Designing a nanobody against an hnRNP R RNA recognition motif

The target is an RNA recognition motif (RRM) domain of human heterogeneous nuclear ribonucleoprotein R. The site consists of exposed aromatic side chains on its beta sheet and the loops around them.

Target sequence: NRLFVGSIPKNKTKENILEEFSKVTEGLVDVILYHQPDDKKKNRGFCFLEYEDHKSAAQARRRLMSGKVKVWGNVVTVEWADP

Starting nanobody: EVQLVESGGGVVQPGRSLRLSCAASGFTFSHYMMHWVRQAPGKGLEWIGNILFASFREYNPSLKSLVTISRDDSTNTLYLQMNSLRAEDTAIYYCAREDLKNIDGINIDYWGKGTLVTVSS

Backbone model:
Amino acid sequence: NRLFVGSIPKNKTKENILEEFSKVTEGLVDVILYHQPDDKKKNRGFCFLEYEDHKSAAQARRRLMSGKVKVWGNVVTVEWADP
Amino acid sequence: EVQLVESGGGVVQPGRSLRLSCAASGFTFSHYMMHWVRQAPGKGLEWIGNILFASFREYNPSLKSLVTISRDDSTNTLYLQMNSLRAEDTAIYYCAREDLKNIDGINIDYWGKGTLVTVSS
Repeated sequence: NRLFVGSIPKNKTKENILEEFSKVTEGLVDVILYHQPDDKKKNRGFCFLEYEDHKSAAQARRRLMSGKVKVWGNVVTVEWADP
Repeated sequence: EVQLVESGGGVVQPGRSLRLSCAASGFTFSHYMMHWVRQAPGKGLEWIGNILFASFREYNPSLKSLVTISRDDSTNTLYLQMNSLRAEDTAIYYCAREDLKNIDGINIDYWGKGTLVTVSS
């Protein structure tokens, strides 16, 4: 129920990501965002999106991969990322 | 048991290219951030770069033009392509696995034993 998303701008916060991806997908429940060890204001350019169930994650993946959805002006890269 | 085994090292002439391999076993390779790190004789560790999934890569800026990291999840193998080798590239090359449990730091939980590359005429 988890997606990997790359190409995240380094200045975006967990809250930024949660807000934007909730606008374009259904069932998003959490964002896992990794920070640079030497500058915790910056992320590492990727995150994981946690969805409430597999169906929601699959629908979100299809929508984000469609090329019809842009986030911050870009189509993001998406992979399955089960833990 | 997690294992990382590097291979492909040896003696090469300056200006040549070399591809190193890291065979991974004992974990779901496709889901982990993997790193290459090297250590020249008498020096500290130097990070080369990383790779996560198919689309995410970062490189040490001083080495970016000389190296390419790739992975083949069907064979659980991590690769390092090195070009235009120089004597200063002589080092033991290690692959390493990052545990992504810590959102505020980088934690390497397993290291390979390394493979020696010697660049000499």

On the target, F4 and F48 lie in strands, while loops supply Y34, H35, R44, F46 and E79 to P83. Numbering runs sequentially along each chain, without an antibody scheme. All structures and binding outcomes here are computed predictions, with no experimental measurements behind them. Each trial edits the template, the best nanobody so far; edited residues are always the binder's, and the partners they touch are the target's.

1. F53I/F56E/I103L changes two CDR2 rings and a CDR3 residue. F53 rests on target F4, F48 and E79, F56 on R44, G45 and F46, and I103 on Y34, with a backbone hydrogen bond to H35. If these edits are made, the nanobody is expected to bind worse. No reliable complex emerges, perhaps because an aromatic patch loses its covering rings.

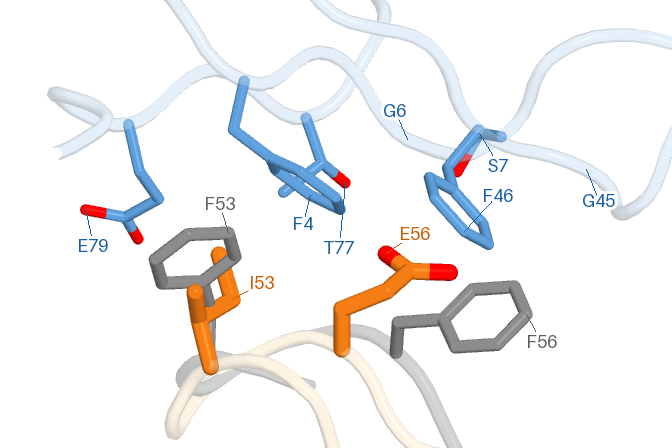
F56E and F53I near target F4, F46 and E79, with old side chains gray, new ones orange and target residues blue. The close-ups each come from a single predicted structure, whose polar contacts are dashed; the discussion ignores those that don't recur across predictions.

2. H31N/F53M/S55V alters F53, S55 beside target T77, and CDR1 residue H31, which hydrogen-bonds to the D82 backbone. When modeled, the combination appears to leave binding about the same. N31 only grazes D82 and M53 keeps just F4, but V55 reaches F4, T77 and E79, possibly offsetting those losses. The template is unchanged.

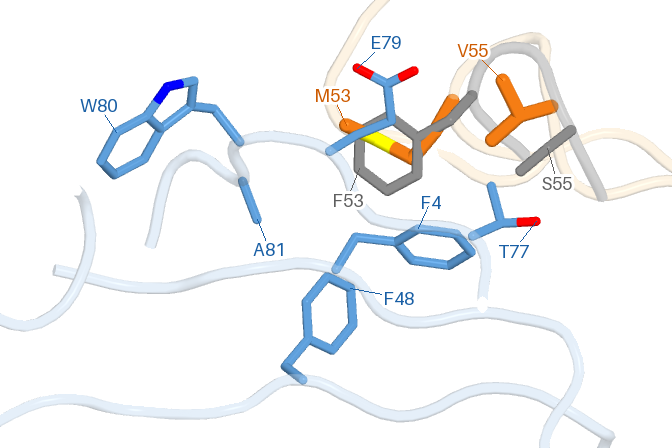
F53M and S55V near target F4, F48, T77 and E79.

3. F53W/I106F enlarges F53 on the sheet and CDR3 residue I106, which lies against target P37 and R44. The pair is predicted to weaken binding. Both positions keep their partners and W53 adds A81, so the contacts do not explain the loss.

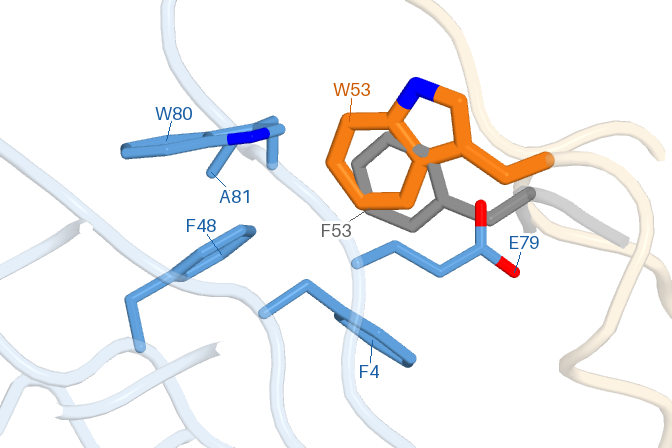
F53W near target F4, F48, E79 and A81.

4. E98D/L100H acts in CDR3, where E98 forms a salt bridge with target R44, and L100 touches Y34 and F48 while its backbone hydrogen-bonds to Y34. Where these edits are made, predicted affinity falls steeply. The nanobody has no dependable placement. Aspartate may be too short for the bridge, or histidine too polar for leucine's place.

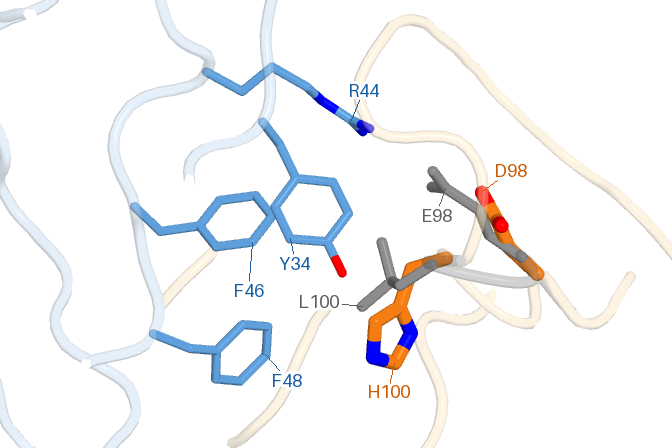
L100H and E98D near target Y34, R44, F46 and F48.

5. F53W/D104E changes the ring on the sheet and lengthens CDR3 residue D104, which hydrogen-bonds to target H35 and touches K40. With these edits, the nanobody is expected to bind worse. W53 trades E79 for A81, and E104 gains a backbone hydrogen bond to K40 but loses H35. Either exchange could be responsible.

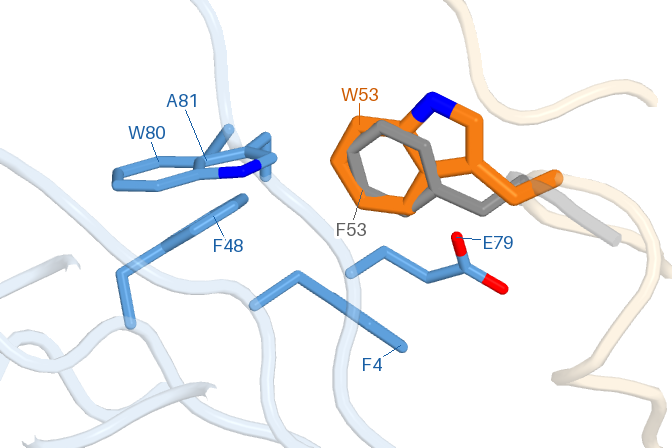
F53W beside target F4, F48 and A81.

6. F53W/F56L/G105I replaces both CDR2 rings on the aromatic patch and a CDR3 glycine that skims target P37 and R44. In the model, this appears to impair binding. W53 holds F4 and F48, L56 retains only F46, and I105 finds no lasting partner. Binder I103 gains L33, apparently too little to offset the reduced CDR2 coverage.

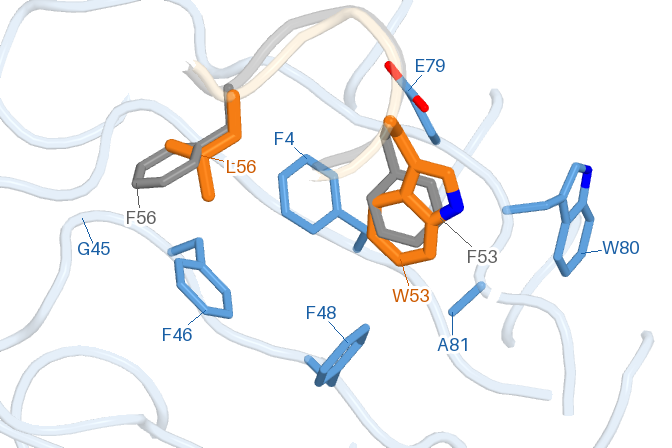
F53W and F56L near target F4, G45, F46 and F48.

7. L52V/F53H/S55Y stays within CDR2, where L52 touches target F4 and F46, F53 covers the sheet, and S55 meets T77. The computation predicts weaker binding. H53 hydrogen-bonds to E79 and Y55 leans on it, but V52 loses F46 and H53 loses F48. Covering the target's rings may matter more than these additions.

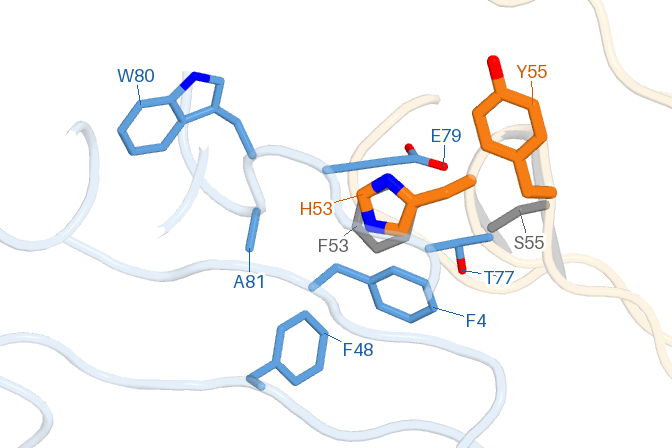
F53H and S55Y near target F4, F48, T77 and E79.

8. F53W/A54R enlarges the ring on the sheet and its neighbor A54, which brushes target E79. Here the computed affinity slips. W53 adds A81, while R54 scarcely engages E79 despite its opposite charge. Every W53 variant has fared worse, which suggests tryptophan fits poorly, although it is never tested alone.

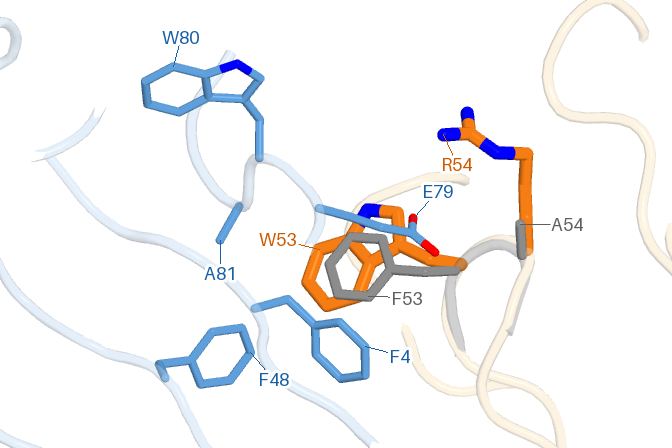
F53W and A54R near target F4, F48 and E79.

9. L52V/E98L/I103N shortens L52 over target F4 and F46, removes the charge facing R44, and makes the side chain on Y34 polar. If this is done, the nanobody is predicted to bind far worse. No convincing bound arrangement is found. The lost salt bridge is a plausible cause, though the other edits may contribute.

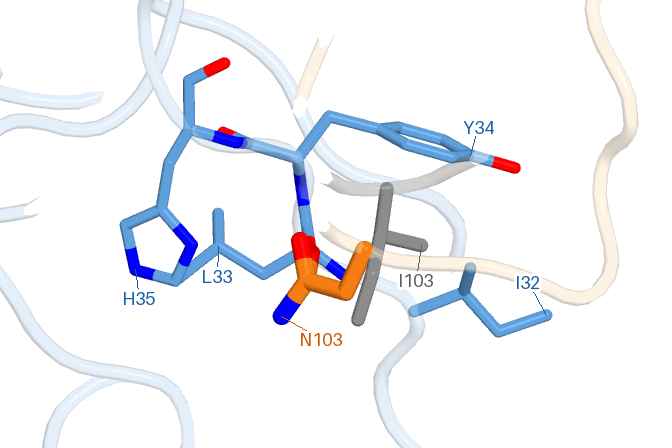
I103N near target L33, Y34 and H35.

10. M33I/S55W changes CDR1 residue M33, which lies on target F46, and S55 at T77. The modeled pair appears to impair binding. I33 keeps F46, and W55 keeps T77 while adding F4, so the contacts offer no clear reason.

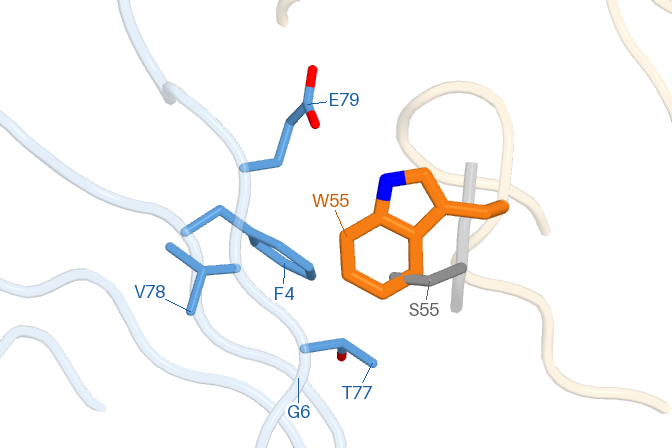
S55W near target F4, T77 and E79.

11. E98R/I103L reverses the charge paired with target R44 and reshapes the side chain on Y34. These edits are predicted to weaken binding greatly. The complex cannot be modeled with confidence, plausibly because the two arginines repel. All three replacements of E98 accompany large losses, suggesting that both charge and reach matter, though none is isolated.

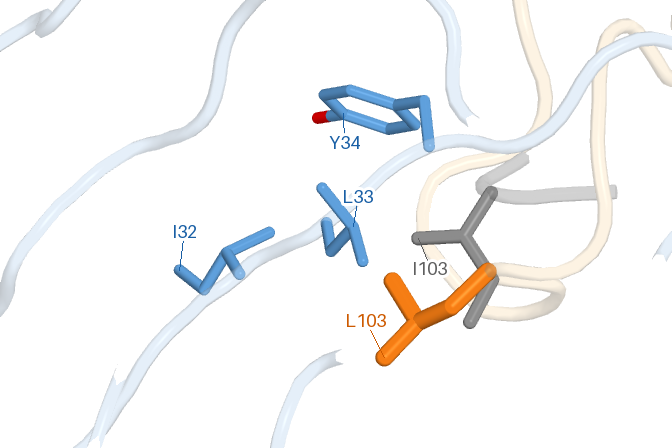
I103L near target I32, L33 and Y34.

12. M33G/S55F removes the side chain on target F46 and puts a ring in place of the serine at T77. With this pair, predicted affinity drops. The binding geometry is uncertain. Glycine may leave a cavity, and tyrosine, tryptophan and phenylalanine at binder position 55 have now all accompanied losses, hinting at limited room.

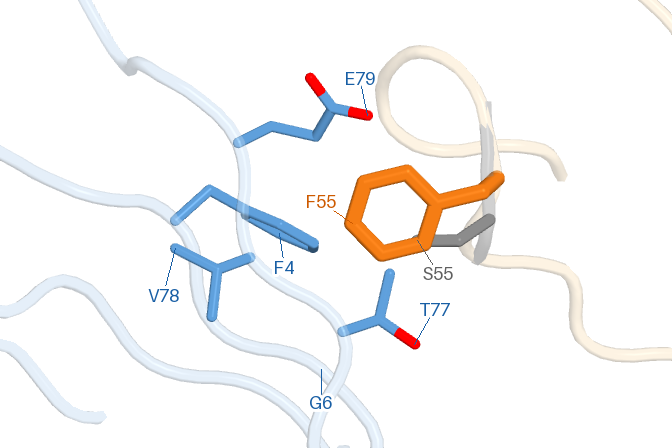
S55F near target F4, T77 and E79.

13. L52F/F53Y, still on the starting design, changes L52 on target F4 and F46, and F53 on F4, F48 and E79. If both edits are made, the nanobody is expected to bind better. F52 adds F48 and Y53 adds A81, with their earlier partners retained. The two rings probably cover the aromatic patch more fully. Both enter the template.

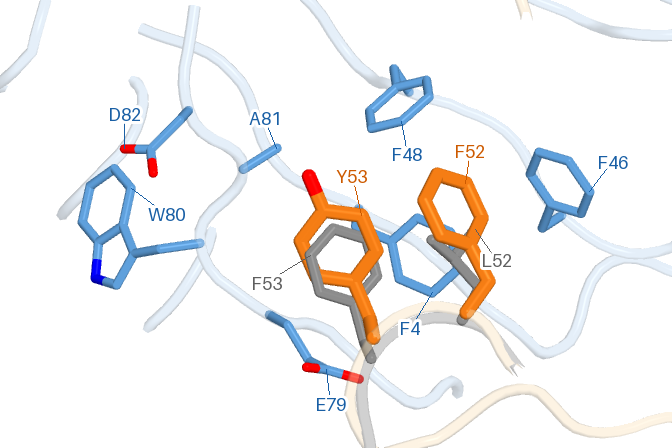
F53Y and L52F near target F4, F46, F48 and A81.

14. Y53G/F56L/L100G trims Y53 on the sheet, F56, now spanning target F4, G6 and R44 to F46, and L100 on Y34 and F46. As modeled, this appears to impair binding severely. No trustworthy placement remains, probably because so much nonpolar surface is removed at once.

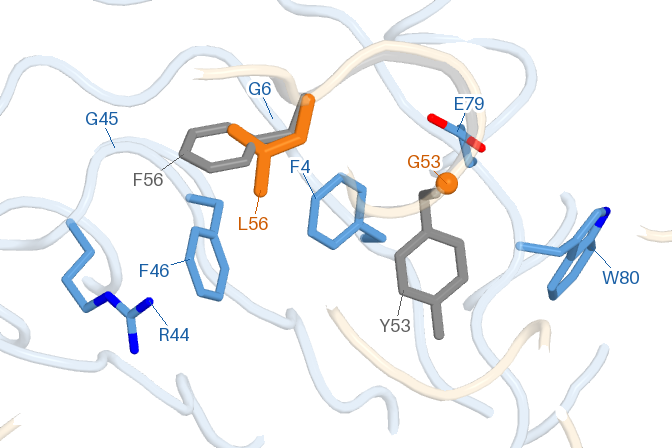
F56L and Y53G, with the variant laid onto the earlier design's pose, near target F4, R44, F46 and E79.

15. Y53V/F56V replaces the same two rings on the aromatic patch and leaves L100 intact. Binding is predicted to weaken greatly. Again the complex is unresolved. Valine is hydrophobic but short and branched, so hydrophobicity alone seems insufficient in at least one of these positions.

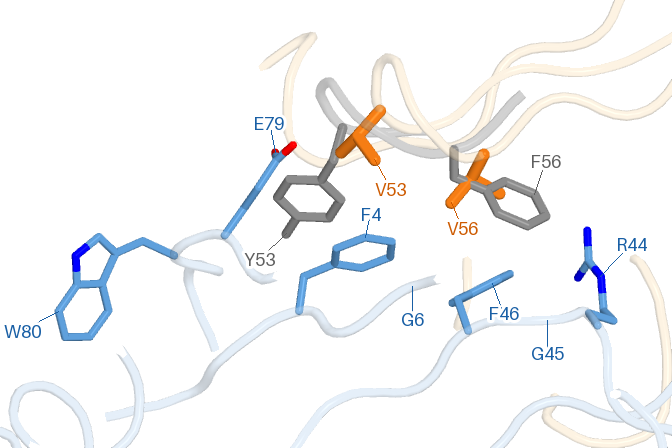
Y53V and F56V near target F4, G6, F46 and E79.

16. A54H/D104Y changes A54, whose backbone hydrogen-bonds to target E79, and D104, which hydrogen-bonds to H35. Where these edits are made, predicted affinity climbs. H54 keeps the backbone bond, adds another hydrogen bond to E79 and rests against it, while Y104 lies along H35 and K40. Elsewhere, binder H31 gains P83 and binder M33 gains R44. Closer fit at either edge of the site could explain the gain, and both edits are carried forward.

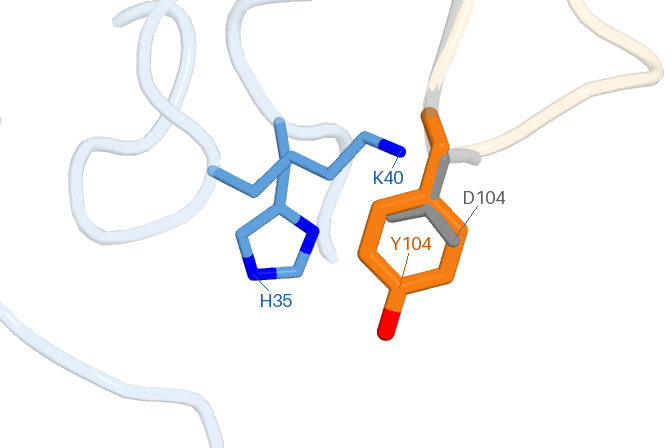
D104Y near target H35 and K40.

17. S30Y/H31S/I103P changes CDR1 residue S30, which has no stable partner, H31 on target P83, and I103 on Y34. With these edits, the nanobody is expected to bind better. Y30 settles on D82 and P83, S31 disengages, and binder S55 loses T77. P103 preserves the Y34 contact and the backbone hydrogen bond with H35. The new ring may help, and proline may stiffen CDR3. All three edits join the template.

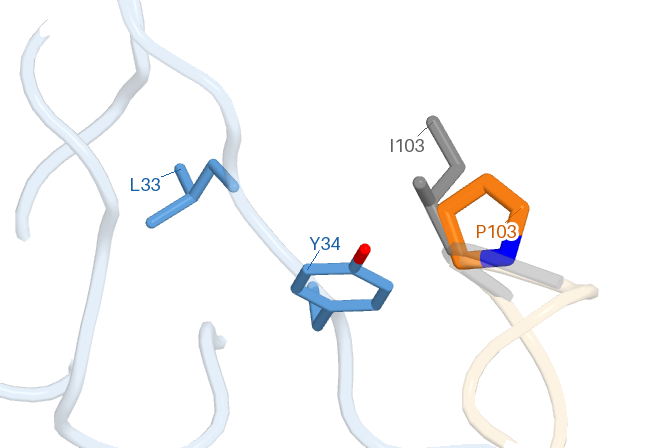
I103P near target L33 and Y34.

18. Y30S/Y53F removes the ring on target D82 and P83 and the hydroxyl of Y53, a residue that now hydrogen-bonds to the A81 backbone. The modeled reversions appear to impair binding. S30 loses its partners, and F53 still covers the sheet but lacks that bond. It touches E79 and binder S55 regains T77, apparently without compensating. At least one tyrosine therefore seems useful, and the template keeps both.

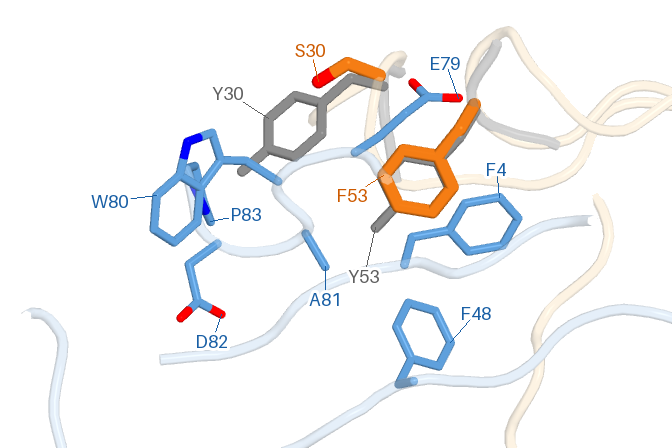
Y53F and Y30S near target F4, F48, A81, D82 and P83.

The best design comes from trial 17 and carries S30Y/H31S/L52F/F53Y/A54H/I103P/D104Y. It is predicted to bind far better than the start, and its interface is modeled with confidence.

Final nanobody: EVQLVESGGGVVQPGRSLRLSCAASGFTFYSYMMHWVRQAPGKGLEWIGNIFYHSFREYNPSLKSLVTISRDDSTNTLYLQMNSLRAEDTAIYYCAREDLKNPYGINIDYWGKGTLVTVSS

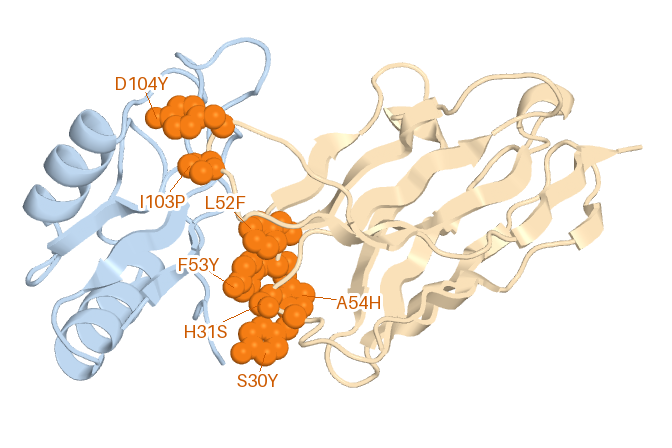
The final complex, with the target pale blue, the binder pale orange and side chains that differ from the start as orange spheres.

The predictions favor a binder that covers target F4, F46 and F48 with aromatic rings: phenylalanine at 52 and 56, and tyrosine at 53, which can also hydrogen-bond to the target's A81 backbone. Binder M33 and L100 add nonpolar support, and glutamate at 98 pairs with target R44. The final model also has a salt bridge from binder E58 to target K10, which no trial tests.

Around this core, the predictions favor hydrogen-bonding side chains at 54 and 55 facing target E79, tyrosines at 30 and 104 against the target's loops, and a residue such as proline at 103 that keeps the backbone bond to target H35. They disfavor replacing E98, small side chains at 53 and 56, tryptophan at 53 and bulky rings at 55. Because the edits come in groups, each preference for a single position remains an inference.